# Editing a nanobody against SixA

The target is SixA, a putative phosphohistidine phosphatase from Imperialibacter. The site is a patch of helices and loops, with a little strand, where aromatic and aliphatic side chains sit among polar and charged ones.

Target sequence: MVKKLLIVRHAEAGEADHGSKDIERYLTRSGQREAVHTGMYIKRHDLVPNLMVTSSAIRAFQTAQTIAEQIKYPAEEIQEDQELYDASVRIFLRIVNELDVNCQSVLFVGHNPTVSYMAELLTGETVGNMEPGSLVEIHFPMDSWKEVSQNTGKLIQYITPGQIEEDEHRPDN

Starting nanobody: QVQLQESGGGLVQAGGSLRLSCAASGSISKNAFMGWYRQAPGKQREFVAISAGRYIKYAGSVKGRFTISRDNAKNTVYLQMNSLEPEDTAVYYCNVYLLGDQYWGQGTQVTVSA

Co-folded model of the target and the binder:
Amino acid sequence: MVKKLLIVRHAEAGEADHGSKDIERYLTRSGQREAVHTGMYIKRHDLVPNLMVTSSAIRAFQTAQTIAEQIKYPAEEIQEDQELYDASVRIFLRIVNELDVNCQSVLFVGHNPTVSYMAELLTGETVGNMEPGSLVEIHFPMDSWKEVSQNTGKLIQYITPGQIEEDEHRPDN
Amino acid sequence: QVQLQESGGGLVQAGGSLRLSCAASGSISKNAFMGWYRQAPGKQREFVAISAGRYIKYAGSVKGRFTISRDNAKNTVYLQMNSLEPEDTAVYYCNVYLLGDQYWGQGTQVTVSA
């Protein structure tokens, strides 16, 4: 069986309201649309995960919830992980290594630069800076998440909300 | 279009409690983000608390003293404010985030005297 890891960078967020802290920033209207597109892509391509995990930041949870709505994943089943807000790649890898062996597919919503570095660490591929709301899909030919480490994953795709939107708006003239 | 009506503000002595209510017009998903902001005189509006289903967050300055809750049947969000301090004096605004847009009430004044 193939273990499947989906990494999403949270969608575009606005500036903090005056006096509010970074962790309290909301998605913009554009960011909301990005998360919808990513969720629709996940649904359309049969990428619905067994588990959704998100950073505690409001913008990350809003991204995860919007995706969950598109794929009909129960919002109350979304797991928060407060370590993901300020995670290093090492912390992110440990979280992945601790996943239940019976979990075959997981989607994480996190933050740059860590999500971008994680994708490059696991696959050895150059992904660059992940765009807001973008999705990386990585496959591991192994039975346990504990075996996930540097260069053990195969990069399947990197897809952005813009690419999804362009495909959806192709005219039938 | 969402319309919001706050109530429950008033004058209270330090250490006291107040409960704010915000009724929303129309049908709002139980997973919609509803919450509270406040603006003290001469200061910028700041986040207080937010609720979306079981997801709840508080500003650090109110954590442990304030509790947000909802009655989805009445489309109403509440803010229970305990152990009030003079620094909590502000106009409190109800907020709904829906599909990328934010909606605001007119606000209710809370005044905490020393």
């Amino acid at each position: 069986m193939v273990k499947k890891l989906l990494i999403v960078r949270h969608a575009e967020a606005g500036e903090a309201d005056h006096g509010s802290k970074d962790i309290e920033r909301y998605l913009t209207r554009s960011g909301q649309r990005e998360a919808v597109h990513t969720g629709m892509y996940i649904k359309r391509h049969d990428l619905v995960p067994n588990l959704m995990v998100t950073s505690s930041a409001i913008r990350a949870f809003q991204t995860a919830q919007t995706i969950a709505e598109q794929i009909k994943y129960p919002a109350e089943e979304i797991q928060e992980d407060q370590e993901l807000y300020d995670a290093s790649v090492r912390i992110f890898l440990r979280i992945v290594n601790e996943l239940d062996v019976n979990c075959q597919s997981v989607l994480f919503v996190g933050h740059n630069p860590t999500v971008s570095y994680m994708a490059e660490l696991l696959t050895g591929e150059t992904v660059g800076n992940m765009e807001p709301g973008s999705l990386v899909e990585i496959h591991f030919p192994m039975d346990s998440w504990k075996e996930v480490s540097q260069n053990t994953g195969k990069l399947i795709q990197y897809i952005t909300p813009g690419q999804i939107e362009e495909d959806e708006h192709r005219p039938d003239n | 279009q969402v319309q919001l009506q706050e109530s429950g503000g008033g004058l209270v002595q330090a250490g006291g409690s107040l409960r704010l209510s915000c009724a929303a017009s129309g049908s709002i998903s139980k997973n919609a983000f509803m919450g509270w902001y406040r603006q003290a005189p001469g200061k910028q509006r700041e986040f207080v608390a937010i609720s979306a289903g079981r997801y709840i967050k508080y500003a650090g300055s109110v954590k442990g003293r304030f509790t947000i809750s909802r009655d989805n049947a009445k489309n109403t969000v509440y803010l229970q404010m305990n152990s009030l301090e003079p620094e909590d004096t502000a106009v409190y605004y109800c907020n709904v985030y829906l599909l990328g847009d934010q909606y605001w009430g007119q606000g209710t004044q809370v005044t905490v005297s020393a």

All structures and binding outcomes here are computed, and none is measured. Numbering runs sequentially along each chain, not by an antibody scheme. Each step edits the best nanobody so far, the incumbent, in its binding loops, CDR1 to CDR3.

## Step 1: Y55M + G100A

Tyr55 in CDR2 rests against target Ile58, Phe61 and Glu80 and hydrogen-bonds to the backbone of target Ser56. Gly100 in CDR3 grazes target Thr28, Arg29 and Gln32.

The pair is predicted to be very harmful, and no reliable binding pose emerges. Methionine may be a poor substitute for a flat ring, but either edit could be responsible.

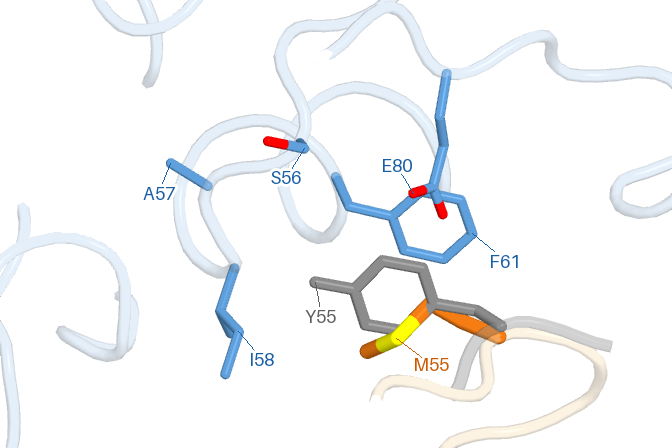
Y55M near target Ser56, Ile58, Phe61 and Glu80, with the old side chain gray, the new one orange and target residues blue. In every panel, a dashed line is a polar contact in that particular model; the description keeps to bonds found in a majority of the models.

## Step 2: A52S + Q102M

Ala52 in CDR2 just reaches target Gln65, while Gln102 in CDR3 lies against target Tyr26.

Predicted to be helpful, both edits enter the incumbent. Ser52 hydrogen-bonds to Gln65 and Met102 keeps the Tyr26 contact. The new bond or methionine's greasier surface may outweigh two losses: binder Tyr37's hydrogen bond to Tyr26 and binder Arg54's contact with target Glu76.

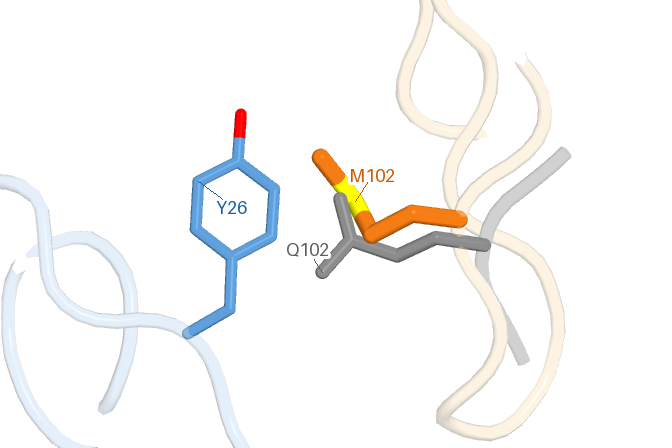
Q102M beside target Tyr26.

## Step 3: I50F + G100A

Ile50 in CDR2 touches target Tyr26 and Ile58, and Gly100 skims target Leu27, Thr28 and Arg29.

This combination is predicted to be very harmful, leaving the nanobody's placement uncertain. Phenylalanine may be too bulky here, or CDR3 may need glycine's flexibility.

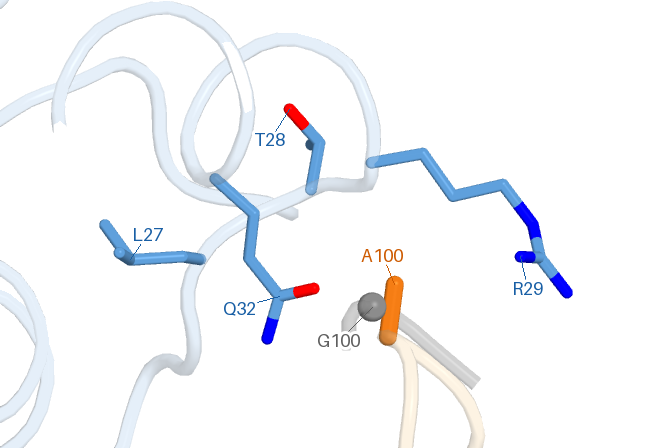
G100A near target Leu27, Thr28, Arg29 and Gln32.

## Step 4: Y55M + G100H

Methionine again replaces the Tyr55 ring that meets target Ile58, Phe61 and Glu80. Histidine replaces Gly100, on the fringe of target Arg29.

The predicted effect is strongly harmful, with no dependable model of the complex. As in step 1, losing the ring cannot be separated from losing the glycine.

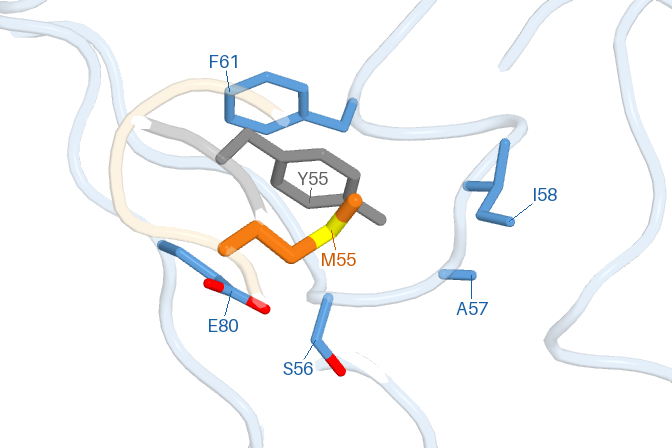
Y55M with target Ser56, Ile58, Phe61 and Glu80.

## Step 5: Y55R + L99V

Tyr55, which contacts target Glu80 as well as Ile58 and Phe61, becomes arginine. Leu99 in CDR3, lightly touching target Arg29 and Gln32, becomes valine.

Together they are predicted to be very harmful, and the pose is unresolved. A positive charge near Glu80 may not repay the lost ring, though valine could share the blame.

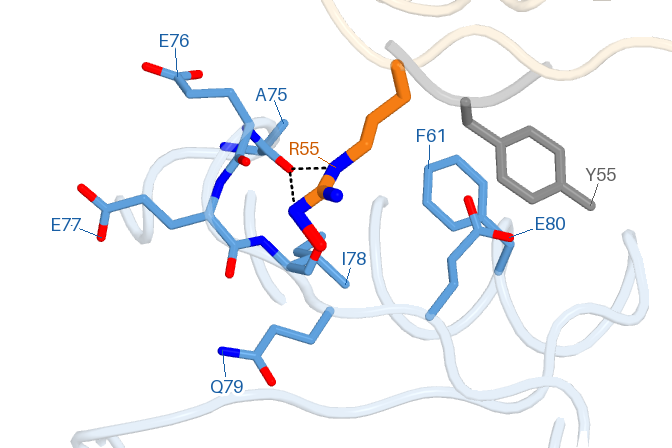
Y55R near target Phe61, Glu76 and Glu80.

## Step 6: F33S + R54K

Phe33 in CDR1 presses against target Phe61, Gln62 and Gln65. Arg54 in CDR2 only brushes target Glu76.

These edits are predicted to be severely harmful, and no convincing complex results. Since lysine preserves the charge, the missing phenyl ring is the likelier cause.

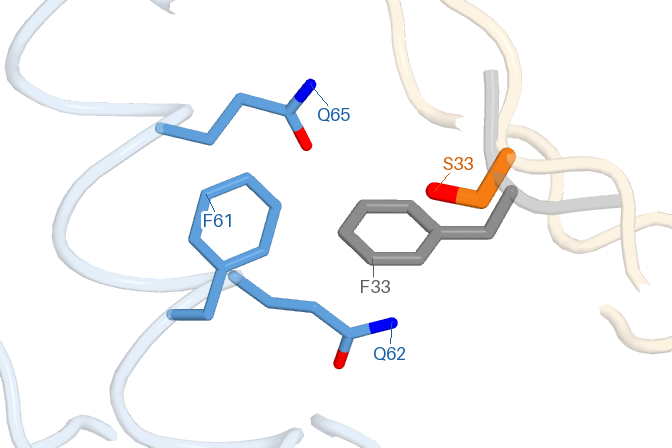
F33S beside target Phe61, Gln62 and Gln65.

## Step 7: F33Q + R54H

Glutamine now takes Phe33's place against target Phe61, Gln62 and Gln65, and histidine replaces Arg54 near target Glu76.

This too is predicted to be very harmful, with no trustworthy pose. A longer polar side chain may be no substitute for the ring either, although histidine's share is unknown.

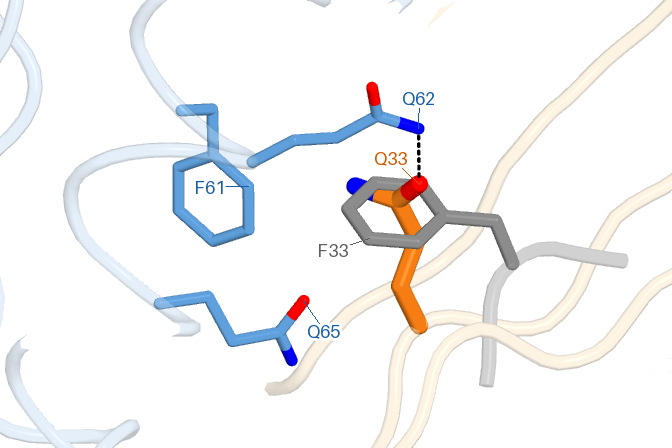
F33Q beside target Phe61, Gln62 and Gln65.

## Step 8: K57L + L99S

Lys57 in CDR2 touches target Ser56 and forms a salt bridge with target Glu80. Leu99 makes glancing contact with target Arg29 and Gln32.

The pair is predicted to be very helpful and is carried forward. Leu57 settles against target Ile58, Ser99 stays peripheral, and binder Arg54 regains target Glu76. Hydrophobic packing may be worth more than a salt bridge that competes with water, though removing a little-used leucine could also contribute.

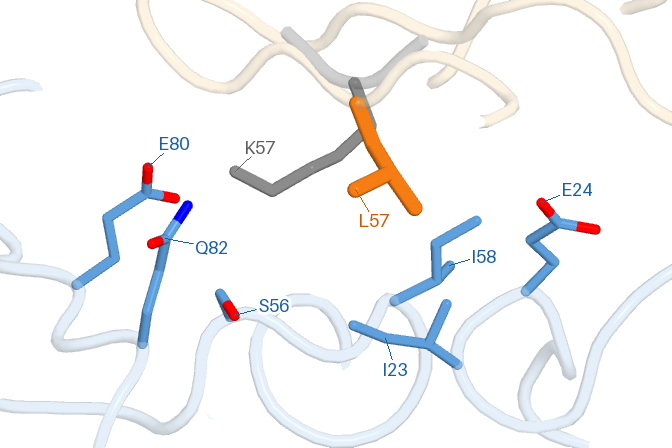
K57L among target Ile23, Glu24, Ser56, Ile58 and Glu80.

## Step 9: N31S + Y97E

Asn31 in CDR1 hydrogen-bonds through its backbone to target Gln65. Tyr97 in CDR3 nestles against target Tyr26, Leu27 and Gln62, hydrogen-bonding to the Leu27 backbone and to target Gln32.

Replacing both is predicted to be very harmful, and the nanobody cannot be placed reliably. Serine could keep a backbone bond, so suspicion falls on trading tyrosine for a charged side chain.

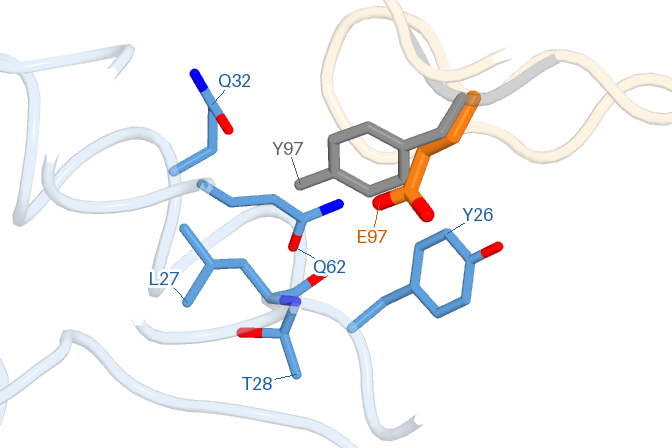
Y97E, laid onto the earlier design's pose, near target Tyr26, Leu27, Gln32 and Gln62.

## Step 10: Y97Q + D101F

Glutamine replaces Tyr97 beside target Tyr26, Leu27 and Gln62. Phenylalanine replaces Asp101, the CDR3 residue salt-bridged to target Arg29.

The result is predicted to be strongly harmful, with no credible pose. Losing the tyrosine ring, the charge pair or both could explain it.

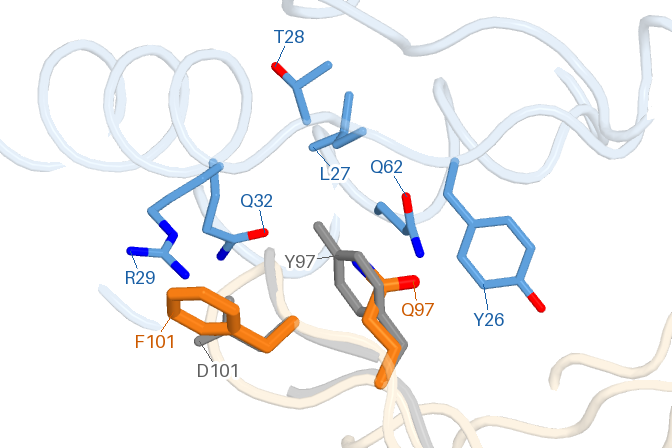
Y97Q + D101F, laid onto the earlier design's pose, near target Tyr26, Arg29 and Gln32.

## Step 11: Y97R + G100L

Tyr97, hydrogen-bonded to target Leu27 and Gln32, becomes arginine. Gly100, in faint contact with target Thr28, Arg29 and Gln32, becomes leucine.

The edits are predicted to be very harmful. Leu100 leans on Arg29 and Gln32, but Arg97 retains only target Tyr26, which binder Met102 no longer touches. Framework contacts with target Gly19 and Ser20 also disappear. The added packing probably cannot replace tyrosine's network.

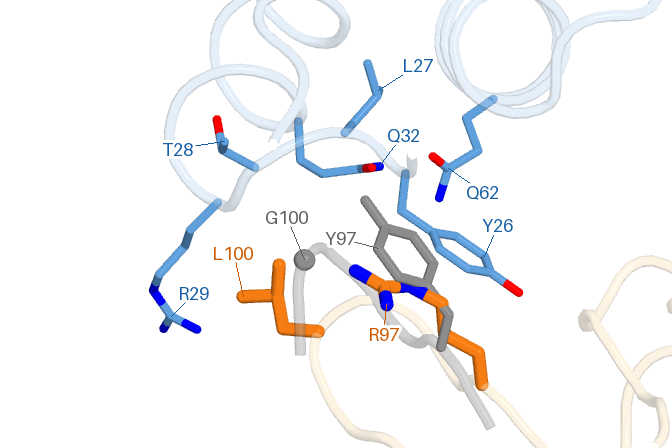
Y97R + G100L with target Tyr26, Leu27, Arg29 and Gln32.

## Step 12: I50M + Y55F

Ile50 contacts target Tyr26 and Ile58. Tyr55, besides its ring contacts, now hydrogen-bonds to the backbones of target Ser56 and Ile58.

This pair is predicted to be harmless but no real gain, so the incumbent stays. Met50 keeps only Ile58. Phe55 loses the hydrogen bonds yet lies against target Ser56, Ile58, Phe61 and Glu80, suggesting that the ring matters more than its hydroxyl.

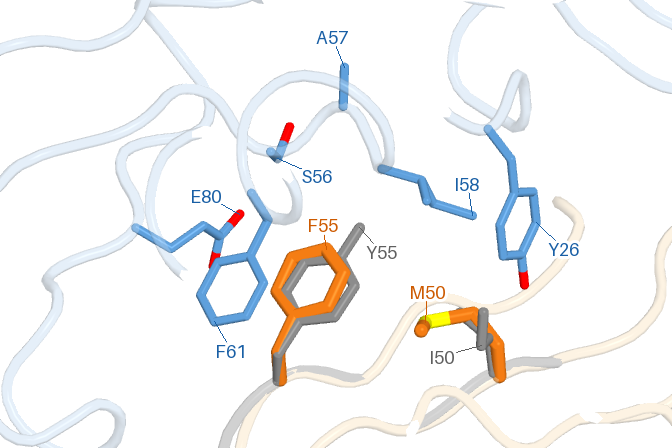
I50M + Y55F with target Tyr26, Ile58, Phe61 and Glu80.

## Step 13: R54A + Y55S

Arg54 touches target Glu76 and hydrogen-bonds to its backbone, while neighboring Tyr55 covers target Ile58, Phe61 and Glu80.

Shrinking both is predicted to be very harmful. Ala54 still touches Glu76, without the bond. Ser55 meets target Phe61 and Ala75 and hydrogen-bonds to target Gln65, while binder Asn31 switches from Gln65 to target Glu69. The interface appears to slip, perhaps for lack of the ring.

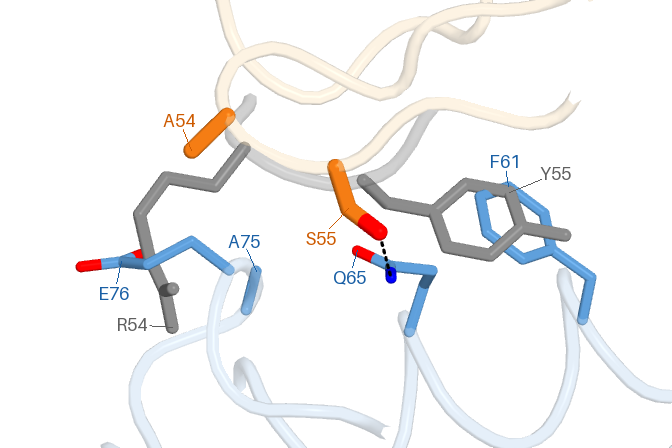
R54A + Y55S, with the old binder laid onto the new pose, near target Phe61, Gln65, Ala75 and Glu76.

## Step 14: F33S + N95S

Phe33 sits against target Phe61, Gln62 and Gln65, whereas Asn95 in CDR3 hardly reaches target Tyr26.

The two serines are predicted to be very harmful, leaving no clear pose. Phe33 is the position shared with steps 6 and 7, which points to its ring without isolating it.

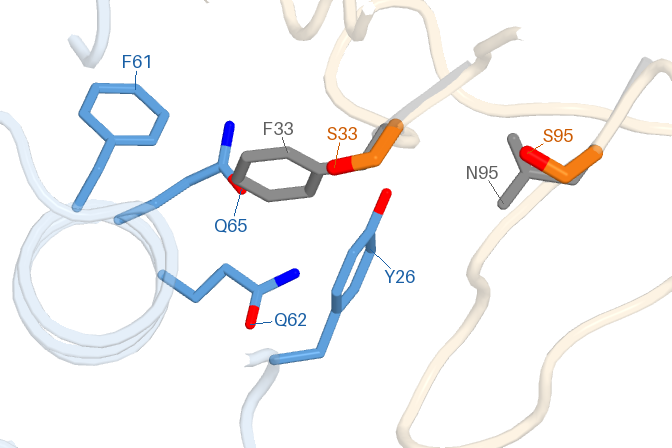
F33S + N95S near target Tyr26, Phe61, Gln62 and Gln65.

## Step 15: S99A

Ser99 lies at the margin of target Arg29 and Gln32.

Removing its hydroxyl is predicted to be harmless and essentially neutral, and the incumbent keeps serine. Ala99 merely grazes Gln32, so the hydroxyl probably contributes little.

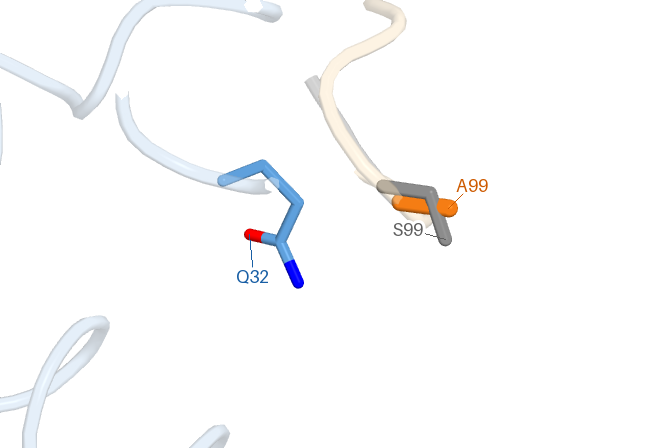
S99A beside target Gln32.

## Step 16: Y97R + G100F

Arginine again replaces Tyr97 at target Tyr26, Leu27, Gln32 and Gln62. Gly100, skirting target Thr28, Arg29 and Gln32, becomes phenylalanine.

The predicted effect is harmful, though less so than in step 11. Phe100 contacts target Arg29, Gln32 and Arg33, and its backbone hydrogen-bonds to Arg29. Arg97 again holds only Tyr26, and binder Phe47 loses target Ser20 and Ile58. The new ring may partly offset the missing tyrosine.

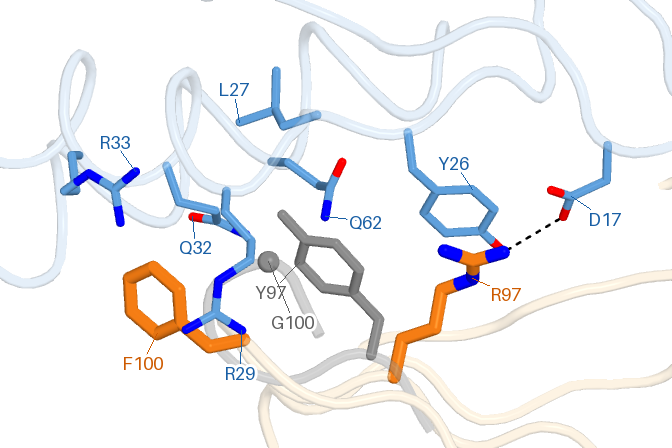
Y97R + G100F with target Tyr26, Arg29, Gln32 and Arg33.

## Step 17: I50V

Ile50, touching target Tyr26 and Ile58, is shortened by one carbon.

This edit is predicted to be helpful and joins the incumbent. Val50 keeps only Ile58, while binder Phe33 gains Ile58 and gives up target Phe61 and Gln65. A smaller neighbor may let that ring settle better, though the contacts alone do not explain the gain.

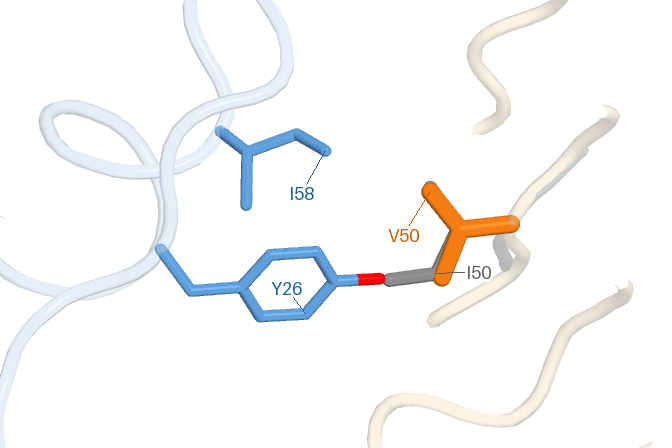
I50V beside target Tyr26 and Ile58.

## What SixA wants from a binder

The best design carries I50V + A52S + K57L + L99S + Q102M. It is predicted to bind far better than the start, with a confidently modelled interface.

Final nanobody: QVQLQESGGGLVQAGGSLRLSCAASGSISKNAFMGWYRQAPGKQREFVAVSSGRYILYAGSVKGRFTISRDNAKNTVYLQMNSLEPEDTAVYYCNVYLSGDMYWGQGTQVTVSA

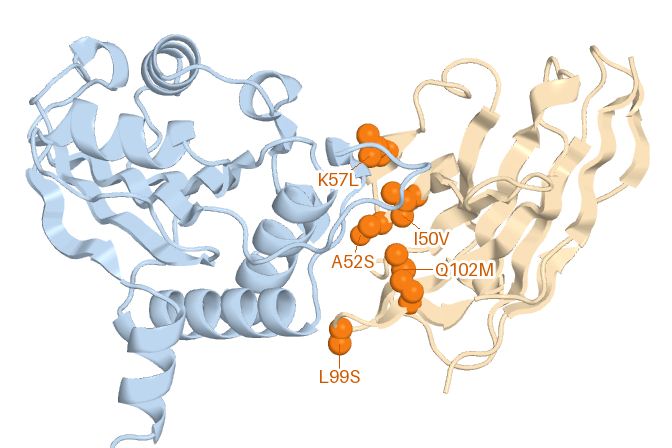
The final complex, with the target pale blue, the binder pale orange and side chains that differ from the start as orange spheres.

The predictions favor three aromatic anchors on the binder: Phe33 against target Tyr26, Ile58 and Gln62; tyrosine or phenylalanine at 55 against target Ile58 and Phe61; and Tyr97, which combines packing with hydrogen bonds to target Leu27 and Gln32.

Around them, they favor a compact valine at binder position 50 and, on evidence from paired edits, leucine at 57 against target Ile58, serine at 52 bonding to target Gln65, and methionine at 102 against target Tyr26. Binder position 99 accepts serine or alanine, and Asp101 retains its salt bridge to target Arg29.

The main thing to avoid is a nonaromatic side chain at any anchor, since every pair containing one is predicted to be harmful. A bulky ring at 50 and replacements for binder Gly100 or Asp101 also warrant caution, although none is tested alone.